This site asks a binder to cover exposed hydrophobic side chains while satisfying the acidic groups and bare backbone that lie among them. It belongs to the protease domain of human calpain-13 (UniProt Q6MZZ7), and the binder was a nanobody. All structures and binding effects described here were computed, and none should be taken as an experimental result.

Target sequence: TFKDETFPAADSSIGQKLLQEKRLSNVIWKRPQDLPGGPPHFILDDISRFDIQQGGAADCWFLAALGSLTQNPQYRQKILMVQSFSHQYAGIFRFRFWQCGQWVEVVIDDRLPVQGDKCLFVRPRHQNQEFWPCLLEKAYAKLLGSYSDLHYGFLEDALVDLTGGVITNIHLHSSPVDLVKAVKTATKAGSLITCATPSGPTDTAQAMENGLVSLHAYTVTGAEQIQYRRGWEEIISLWNPWGWGEAEWRGRWSDGSQEWEETCDPRKSQLHKKREDGEFWMSCQDFQQKFIAMFICSEI

Starting nanobody: QVQLVESGGGLVQPGGSLRLSCAASGFTTSTFRSYTLGWFRQAPGQGLEAVAAITSSGDRTYYADSVKGRFTISRDNSKNTLYLQMNSLRAEDTAVYYCAAHPGYGSYYTELYDYWGQGTLVTVSS

Co-folded model of the target and the binder:
Amino acid sequence: TFKDETFPAADSSIGQKLLQEKRLSNVIWKRPQDLPGGPPHFILDDISRFDIQQGGAADCWFLAALGSLTQNPQYRQKILMVQSFSHQYAGIFRFRFWQCGQWVEVVIDDRLPVQGDKCLFVRPRHQNQEFWPCLLEKAYAKLLGSYSDLHYGFLEDALVDLTGGVITNIHLHSSPVDLVKAVKTATKAGSLITCATPSGPTDTAQAMENGLVSLHAYTVTGAEQIQYRRGWEEIISLWNPWGWGEAEWRGRWSDGSQEWEETCDPRKSQLHKKREDGEFWMSCQDFQQKFIAMFICSEI
Amino acid sequence: QVQLVESGGGLVQPGGSLRLSCAASGFTTSTFRSYTLGWFRQAPGQGLEAVAAITSSGDRTYYADSVKGRFTISRDNSKNTLYLQMNSLRAEDTAVYYCAAHPGYGSYYTELYDYWGQGTLVTVSS
């Protein structure tokens, strides 16, 4: 099986920042077939954002962009290609990123950094059976230099590296924006949409009492005008790349809130799905107050 | 209110070096270390151009292609200060340089920066 000499299964590929900050010791590297959970798959089901679960790197800026990308078949196909752990398997995987005006192929071996029986970074879904997100994260780490170089990057970089597109930046506190129209228009065009919360009291992401995470990036997954009481409200859906309901919004239109019980909108059951998968709704008013920026990345 | 004050500008010959500093003060609920910081410049008759940016932790940096390899951005969170070391200066580096701060996740687009200094003039001329 292939062993990548340029991004080896060693501490240099993790980088000192994460080794020190997370106090990592005794890190071992395993191929997916050596992890518990049965035969590994590159893609087990259709590709979706719910296959992604952020791990020990603070790379929500990349994973939020990736979450949005999973809804665009052209970019999915360009990035992921057809690969497997069975047909012509040699422990080698490849991915494409946009760099300096062209698509560049990044080749990795499939040895993943592990502590105990769990991946340290993005974790495989379906009981350790689906590995495309783990391997894509490793490839991006290789592109940038190490897993430590994924730590708190620039939001624009991930969007461009995945698409080669052009970014529109919206400062949510500085100018009016018709959020529902903007999100619907961008979604129809196949654009990637991400957003970010402002800084909290420290230089790291922290879960807050309202369920949002400070200094954190989210995928924007939809926006709707919804019938509520004797009028209409505008709501926006977001996905947290942490991947579980550990920190989901707890305010208006959150899972379990009174707003969902009281709305008579006929789309209620379509829009509101009570799952602890990191996806949630909030009012557009709350969104503009609690978030600072939204990014739309479109084809040239 | 957050205030940013640049210093270190002046006249320098081509090939020379300058070090710009930006002192920050006036924080309310957030500390200096939680901001993304950047240097921007505006040459006569031109728009603002991002020169360099640095994330809150200081671990990631952005540089415009025109300055990559010649300029170095850094921050000292203990002194609430942002720096720009400019080496191998060229006439086209002549501009007013602005320090700016974004109270959010890392970005180098001007539209997202809320707090701006008044600028310091750098003139590169023989």

Residues are numbered sequentially along each chain, without an antibody numbering scheme, and every substitution is in the binder. In the starting model, CDR3 stretched from target Trp61 past Glu156 to Phe295, CDR2 covered target Phe154, and CDR1 met the target loop from Ser199 to Asp203. Each variant was made from the best design so far, called the parent.

## Variant 1: positions 31 and 59

Thr31→Arg + Asp59→Gly was predicted to bind better and became the parent. Arg31 only grazed target Pro201, as threonine had, while Gly59 gave up a salt bridge to target Lys17. Nearby, binder Ser30 gained a hydrogen bond to the backbone of target Gly200, and binder Ser34 settled against target Asp203. The benefit may have come from such loop adjustments, since the substituted residues' own contacts did not explain it.

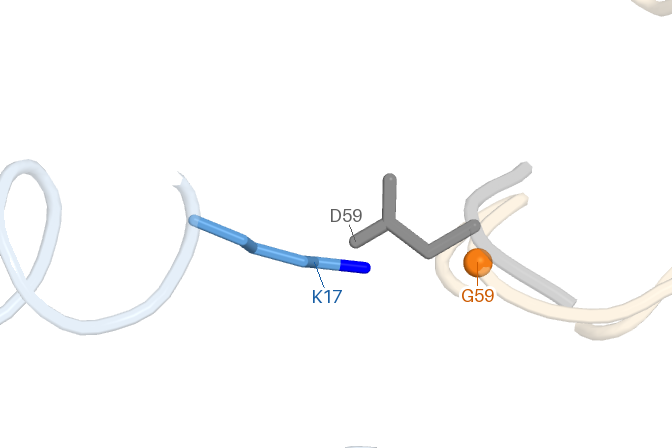
Asp59→Gly beside target Lys17, with the old side chain in gray, the new one in orange and the target in blue. Throughout, dashed lines are the polar contacts of just the one model drawn; the description keeps to bonds found in a majority of the models.

## Variant 2: positions 31 and 107

Arg31→Thr + Ser107→Thr ranked about the same, so the parent stayed. Thr107 preserved the hydrogen bond to target Glu156, as expected when one hydroxyl replaces another. Thr31 leaned against target Thr202 and Asp203, but binder Ser30 lost its bond to target Gly200.

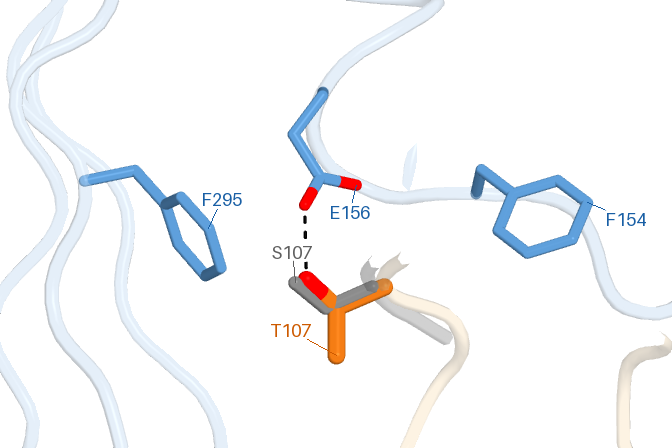
Ser107→Thr with target Phe154, Glu156 and Phe295.

## Variant 3: all three loops

Thr29→Tyr + Ser34→Tyr + Ser56→Phe + Arg60→Gln + Gly106→Leu ranked far worse and was discarded. The nanobody could no longer be placed reliably, so its new contacts were uninterpretable. In the parent, Ser34 had hydrogen-bonded to target Ser199, Arg60 had rested on target Leu144 and Phe154, and Gly106 had paired backbones with target Leu155. Added bulk may have prevented such close approaches, though no single substitution could be blamed.

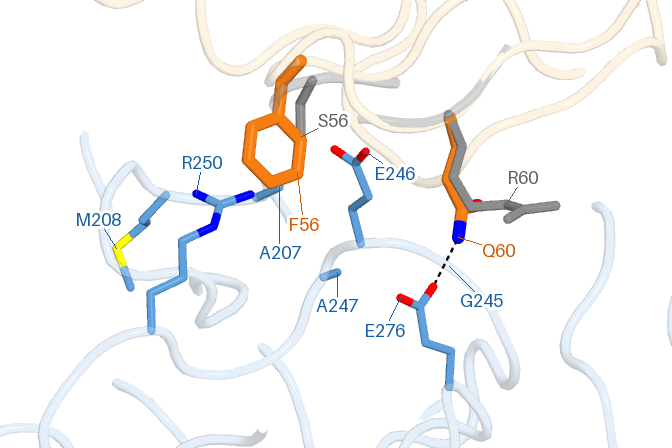
Arg60→Gln and Ser56→Phe, with the old binder laid onto the new pose near target Met208, Glu246 and Arg250.

## Variant 4: positions 31 and 56

Arg31→Thr + Ser56→Asn left the modelled interaction essentially unchanged and was not kept. Ser56 had only skimmed target Tyr152 and Leu215, whereas the longer asparagine hydrogen-bonded to the backbone of target Asp203. Thr31 made no lasting contact, and binder Ser30 again lost its bond to target Gly200, perhaps offsetting the gain.

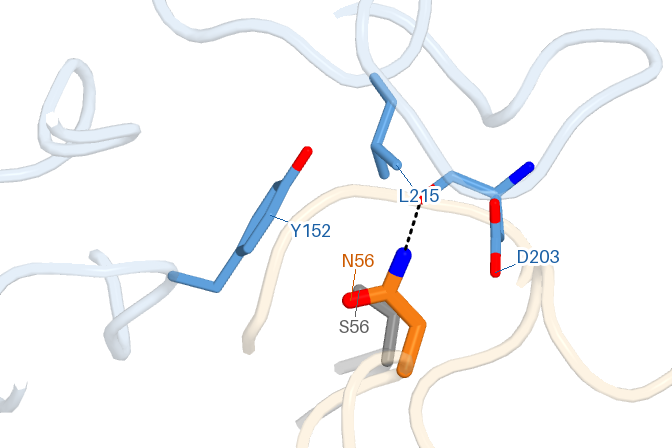
Ser56→Asn among target Tyr152, Asp203 and Leu215.

## Variant 5: CDR2 and position 108

Ala53→Ile + Ser57→Tyr + Gly59→Ala + Tyr108→Arg ranked level with the parent, which was retained. Ile53 still lay on target Phe154, and Ala59 made only glancing contacts. Tyr57 exchanged serine's hydrogen bond to target Lys17 for bonds to the target backbone at Asp203 and Thr204. Arg108 formed salt bridges with target Glu156 and Asp157, both already engaged by the tyrosine. Pairing charges costs desolvation, which may be why these additions brought no net gain.

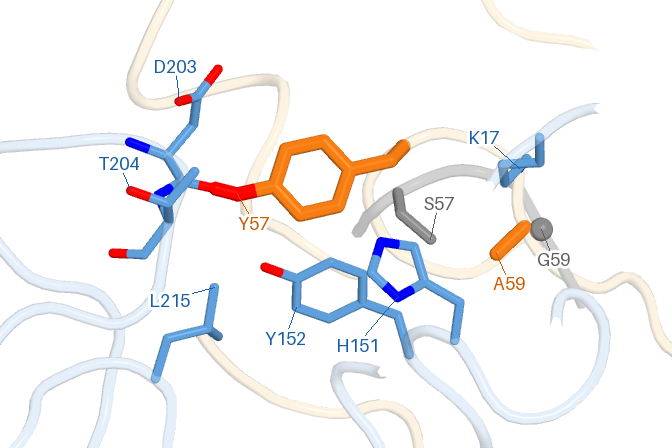
Ser57→Tyr and Gly59→Ala near target Lys17, Tyr152, Asp203 and Thr204.

## Variant 6: across the paratope

Ser30→Tyr + Arg31→Thr + Ser56→Asn + Ser107→Thr + Leu112→Met was computed to be favorable, and all five were carried forward. Tyr30 kept a hydrogen bond to the backbone of target Ser199 and lay along Ser199 and Gly200. The flexible Met112 retained leucine's contacts with target Asn169, His171, Ala293 and Phe295 and also reached Ile170. The other three substitutions had been neutral in earlier pairs, which pointed to Tyr30 or Met112 without isolating either.

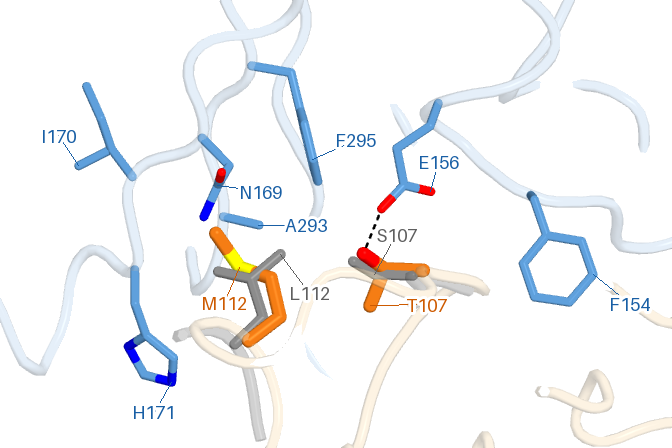
Leu112→Met and Ser107→Thr with target Glu156, Asn169, Ile170, His171 and Phe295.

## Variant 7: positions 29, 37 and 111

Thr29→Pro + Leu37→Met + Glu111→Asp made no appreciable difference to predicted binding and was set aside. All three were peripheral before and after: position 29 brushed target Pro201, position 111 brushed target Asn169 and His171, and position 37 had no consistent partner on the target.

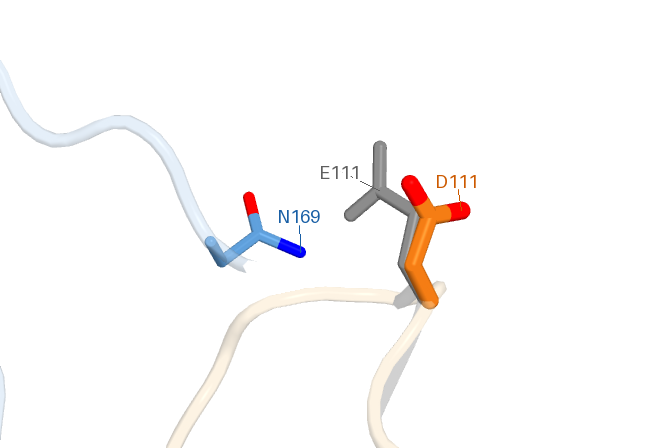
Glu111→Asp beside target Asn169.

## Variant 8: position 34 and CDR3

With Ser34→Arg + Gly104→Phe + Tyr105→Phe + Glu111→His, the modelled interaction got much weaker, and the parent stood. Arg34 added hydrogen bonds along the target backbone from Gly200 to Thr202, Phe104 met a hydrophobic patch including target Leu155 and Ile292, and His111 bonded to target Asn169. However, position 104 lost its backbone bond to target Ser199, and Phe105, lacking the hydroxyl, lost the bond to the backbone of target Ala58. Binder Gly106 also came unpaired from target Leu155. The new contacts apparently could not make up for a less well seated CDR3.

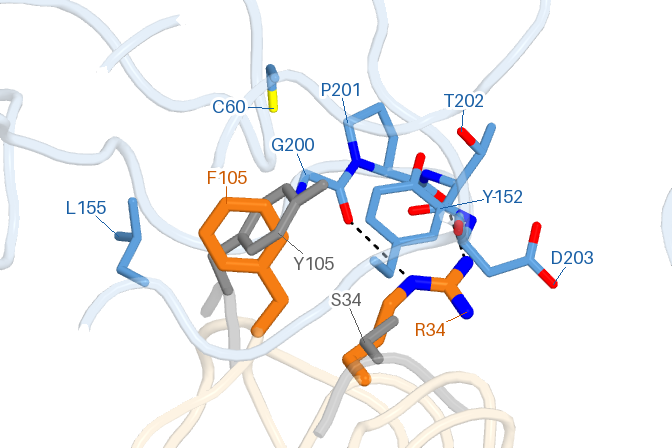
Tyr105→Phe and Ser34→Arg with target Cys60, Tyr152, Leu155 and Gly200 through Asp203.

## Variant 9: CDR2 and position 107

Asn56→Ile + Gly59→Gln + Arg60→Ile + Thr107→Tyr was predicted to bind far worse and was dropped. No trustworthy binding geometry emerged. In the parent, positions 56 and 59 had made only light contact, but Arg60 had formed a salt bridge with target Asp157 and Thr107 a hydrogen bond with target Glu156. Replacing both partners of this acidic patch was a plausible cause, though an unproven one.

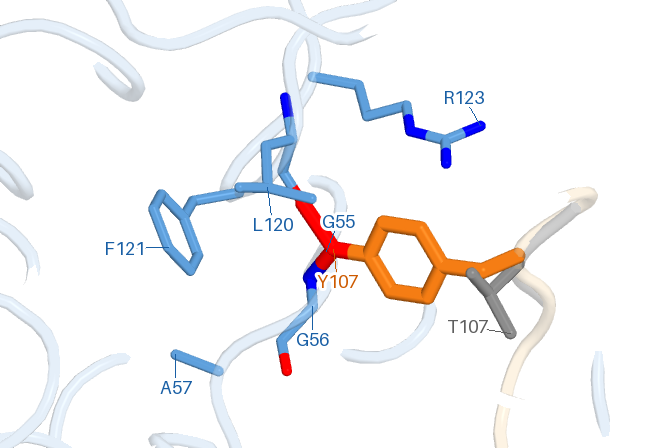
Thr107→Tyr, with the old binder laid onto the new pose near target Gly56, Phe121 and Arg123.

## Variant 10: positions 29, 31, 56 and 111

Thr29→Ser + Thr31→Pro + Asn56→His + Glu111→Asp ranked better and became the parent. Pro31 rested against target Pro201, where threonine had found no stable contact. Asn56 had merely approached target Tyr152, Asp203 and Leu215, whereas the histidine ring pressed against them and hydrogen-bonded to the Asp203 backbone. Ser29 and Asp111 contributed little contact, making His56 and Pro31 the likelier sources of the gain.

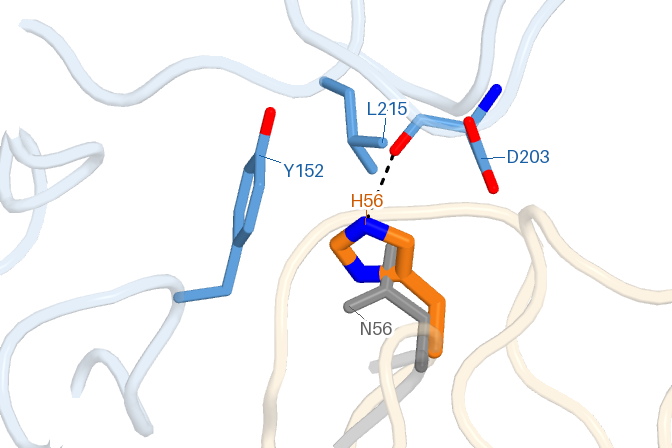
Asn56→His among target Tyr152, Asp203 and Leu215.

## Variant 11: position 57

Ser57→Gln was computed to be neutral and was not adopted. Where serine had barely reached the surface, glutamine lay on target Tyr152 and hydrogen-bonded to target Lys17 and the Asp203 backbone. Binder Arg33 lost its salt bridge to that same aspartate, so the changes may have cancelled.

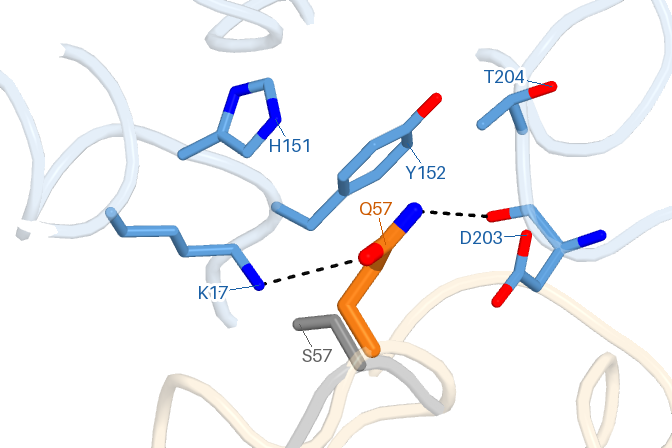
Ser57→Gln with target Lys17, Tyr152 and Asp203.

## Variant 12: position 29

Ser29→Thr did not shift the ranking, and Ser29 stayed. Neither side chain held a contact with the target, so the extra methyl group presumably had little to act on.

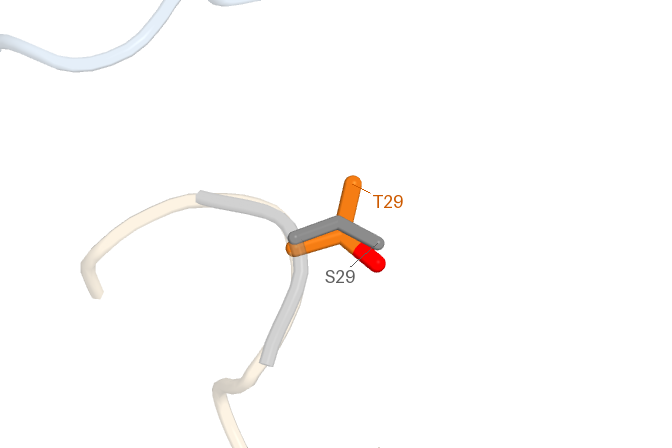
Ser29→Thr, with no target residue close enough to be drawn.

## Variant 13: positions 34, 57 and 110

Ser34→Thr + Ser57→Tyr + Thr110→Pro was predicted to bind about as well as the parent, which remained in place. Thr34 added a side-chain hydrogen bond to target Ser199 and contact with Thr202 and Asp203. Tyr57 reached target Glu21, Tyr152 and Asp203, while position 110 stayed clear of the target. Against these gains, binder His56 lost its hold on target Asp203, suggesting that the neighboring rings competed for space.

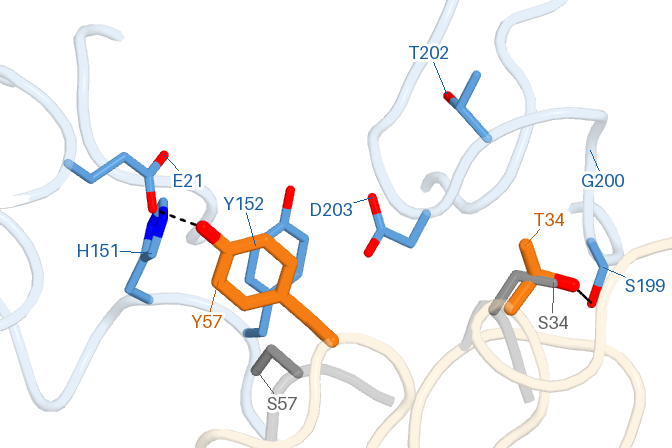
Ser34→Thr and Ser57→Tyr with target Glu21, Tyr152, Ser199 and Asp203.

## Variant 14: positions 55 and 56

Thr55→Arg + His56→Leu was computed to be unfavorable and was rejected. Arg55 kept threonine's contacts with target Gly153 and Phe154, adding Tyr152 and a bond to the Gly153 backbone. Leu56 could not hydrogen-bond to target Asp203 as histidine had, and it lost contact with Leu215. Binder Arg60 also lost its salt bridge to target Asp157, and binder Tyr105 its bond to target Ala58. Either substitution could have been responsible.

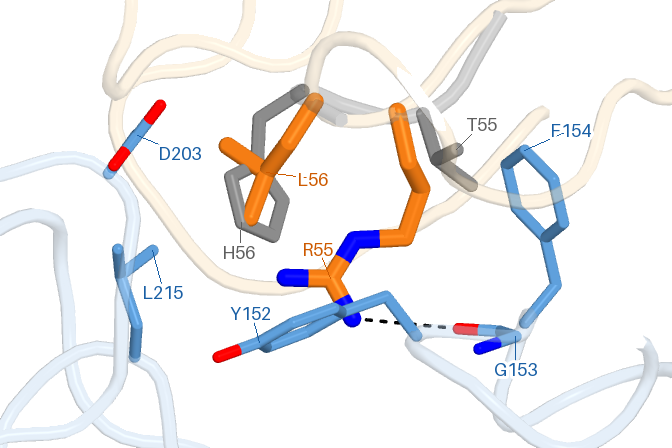
Thr55→Arg and His56→Leu with target Tyr152, Gly153, Phe154, Asp203 and Leu215.

## Variant 15: positions 34 and 57

With Ser34→Thr + Ser57→Gln, the modelled interaction got stronger, and both were carried forward. Thr34 kept serine's backbone bond to target Ser199, added one through its hydroxyl, and fitted against target Thr202 and Asp203. Gln57 again spanned target Lys17 and Asp203, now also lying against the aspartate. The gain came despite lost salt bridges from binder Arg33 and Arg60. Gln57 alone had been neutral, as had Thr34 in other company, so the two may have worked together around target Asp203.

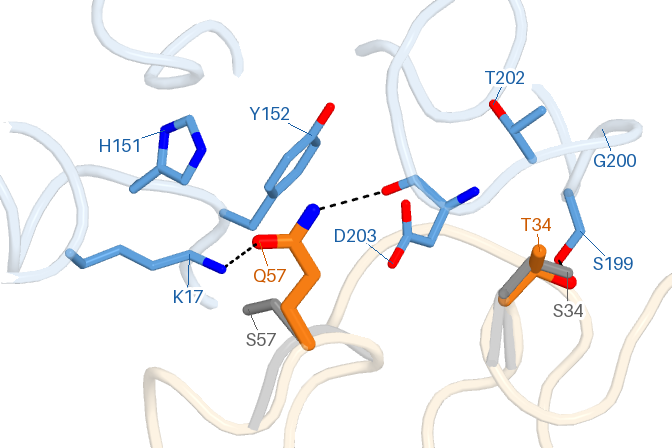
Ser34→Thr and Ser57→Gln with target Lys17, Tyr152, Ser199, Thr202 and Asp203.

## Variant 16: positions 38 and 57

Gly38→Ala + Gln57→Ser ranked worse and was not kept. Serine lost glutamine's hydrogen bonds to target Lys17 and Asp203, and the return of the salt bridges from binder Arg33 and Arg60 did not compensate. This fitted a role for Gln57 alongside Thr34, although Ala38, away from the target, could have acted through the nanobody's fold.

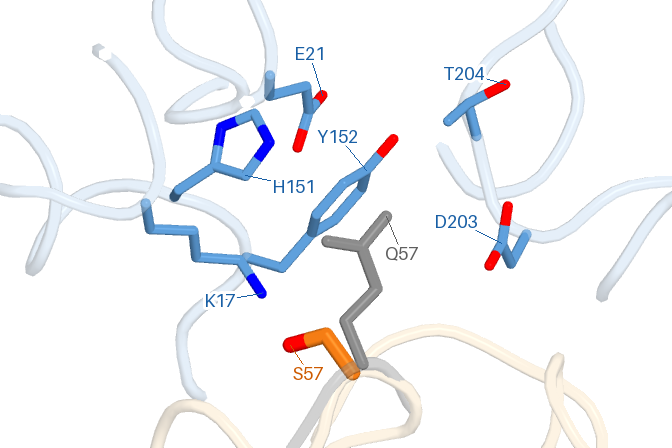
Gln57→Ser near target Lys17, His151, Tyr152 and Asp203.

## Variant 17: position 110

Thr110→Pro left predicted binding where it was, and the parent was retained. Neither residue engaged the target, and the loop appeared to accept proline's backbone restriction without any change in contacts.

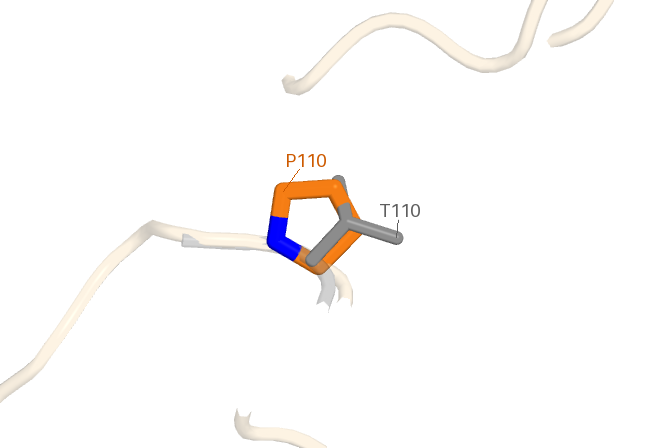
Thr110→Pro, with no target residue near enough to be shown.

## Variant 18: position 56

His56→Met was predicted to bind worse, so histidine stayed. Methionine still covered target Tyr152 and Leu215 but no longer touched or hydrogen-bonded to Asp203, and binder Gln57 lost its bond to target Lys17. Asparagine had made the Asp203 bond in variant 4 without a net benefit, so histidine's advantage probably lay in combining polarity with a flat packing surface.

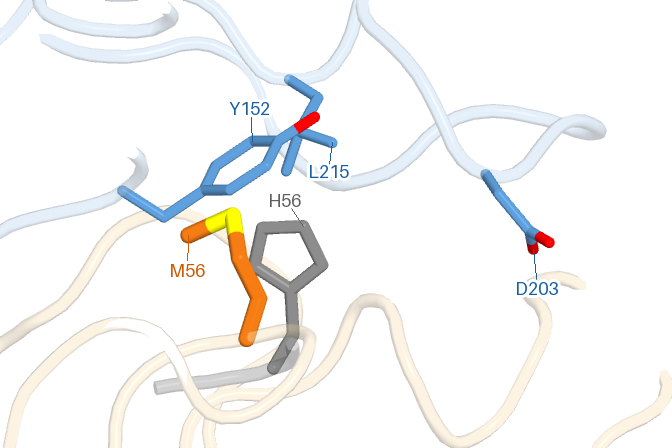
His56→Met among target Tyr152, Asp203 and Leu215.

## The final design

Variant 15 was the best overall. It ranked far better than the starting nanobody, and its interface was predicted with confidence.

Final sequence: QVQLVESGGGLVQPGGSLRLSCAASGFTSYPFRTYTLGWFRQAPGQGLEAVAAITHQGGRTYYADSVKGRFTISRDNSKNTLYLQMNSLRAEDTAVYYCAAHPGYGTYYTDMYDYWGQGTLVTVSS

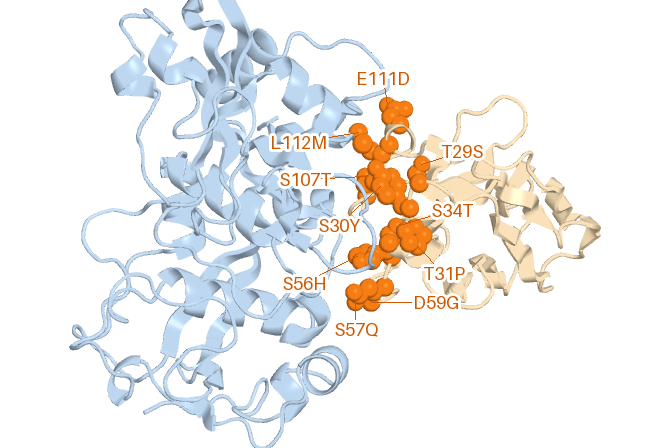
The whole final complex, with the target in pale blue, the binder in pale orange and the side chains that differ from the start as orange spheres.

## What this target wants

The predictions favored a CDR3 lying close against the target. Binder Pro103 and Gly104 bonded through their backbones to target Ser199, as Gly106 did to target Leu155. Binder Tyr105 sat among target Cys60, Trp61, Tyr152 and His216 while bonding to the Ala58 backbone. The target's acidic Glu156 and Asp157 were met by a small hydroxyl residue at 107, tyrosine or arginine at 108, and Tyr109. A nonpolar side chain at 112, finally methionine, covered the target strands around His171 and Phe295, and binder Ala53, Thr55, Arg60 and Tyr62 surrounded target Phe154.

Along the target's Ser199 to Asp203 loop, the better-ranked designs carried rings at binder positions 30 and 31, histidine at 56, and Thr34 together with Gln57. Only His56 was shown to matter by a lone substitution of the parent. Positions 29 and 110 tolerated the changes tried.

The predictions disfavored nonpolar replacements for His56, as well as combinations that put bulky residues at 34, 104, 106 or 107 while replacing binder Arg60 or Tyr105. Extra salt bridges were no reliable guide to rank. The models preferred side chains that combined close packing with hydrogen bonding and left the backbone contacts of CDR3 intact.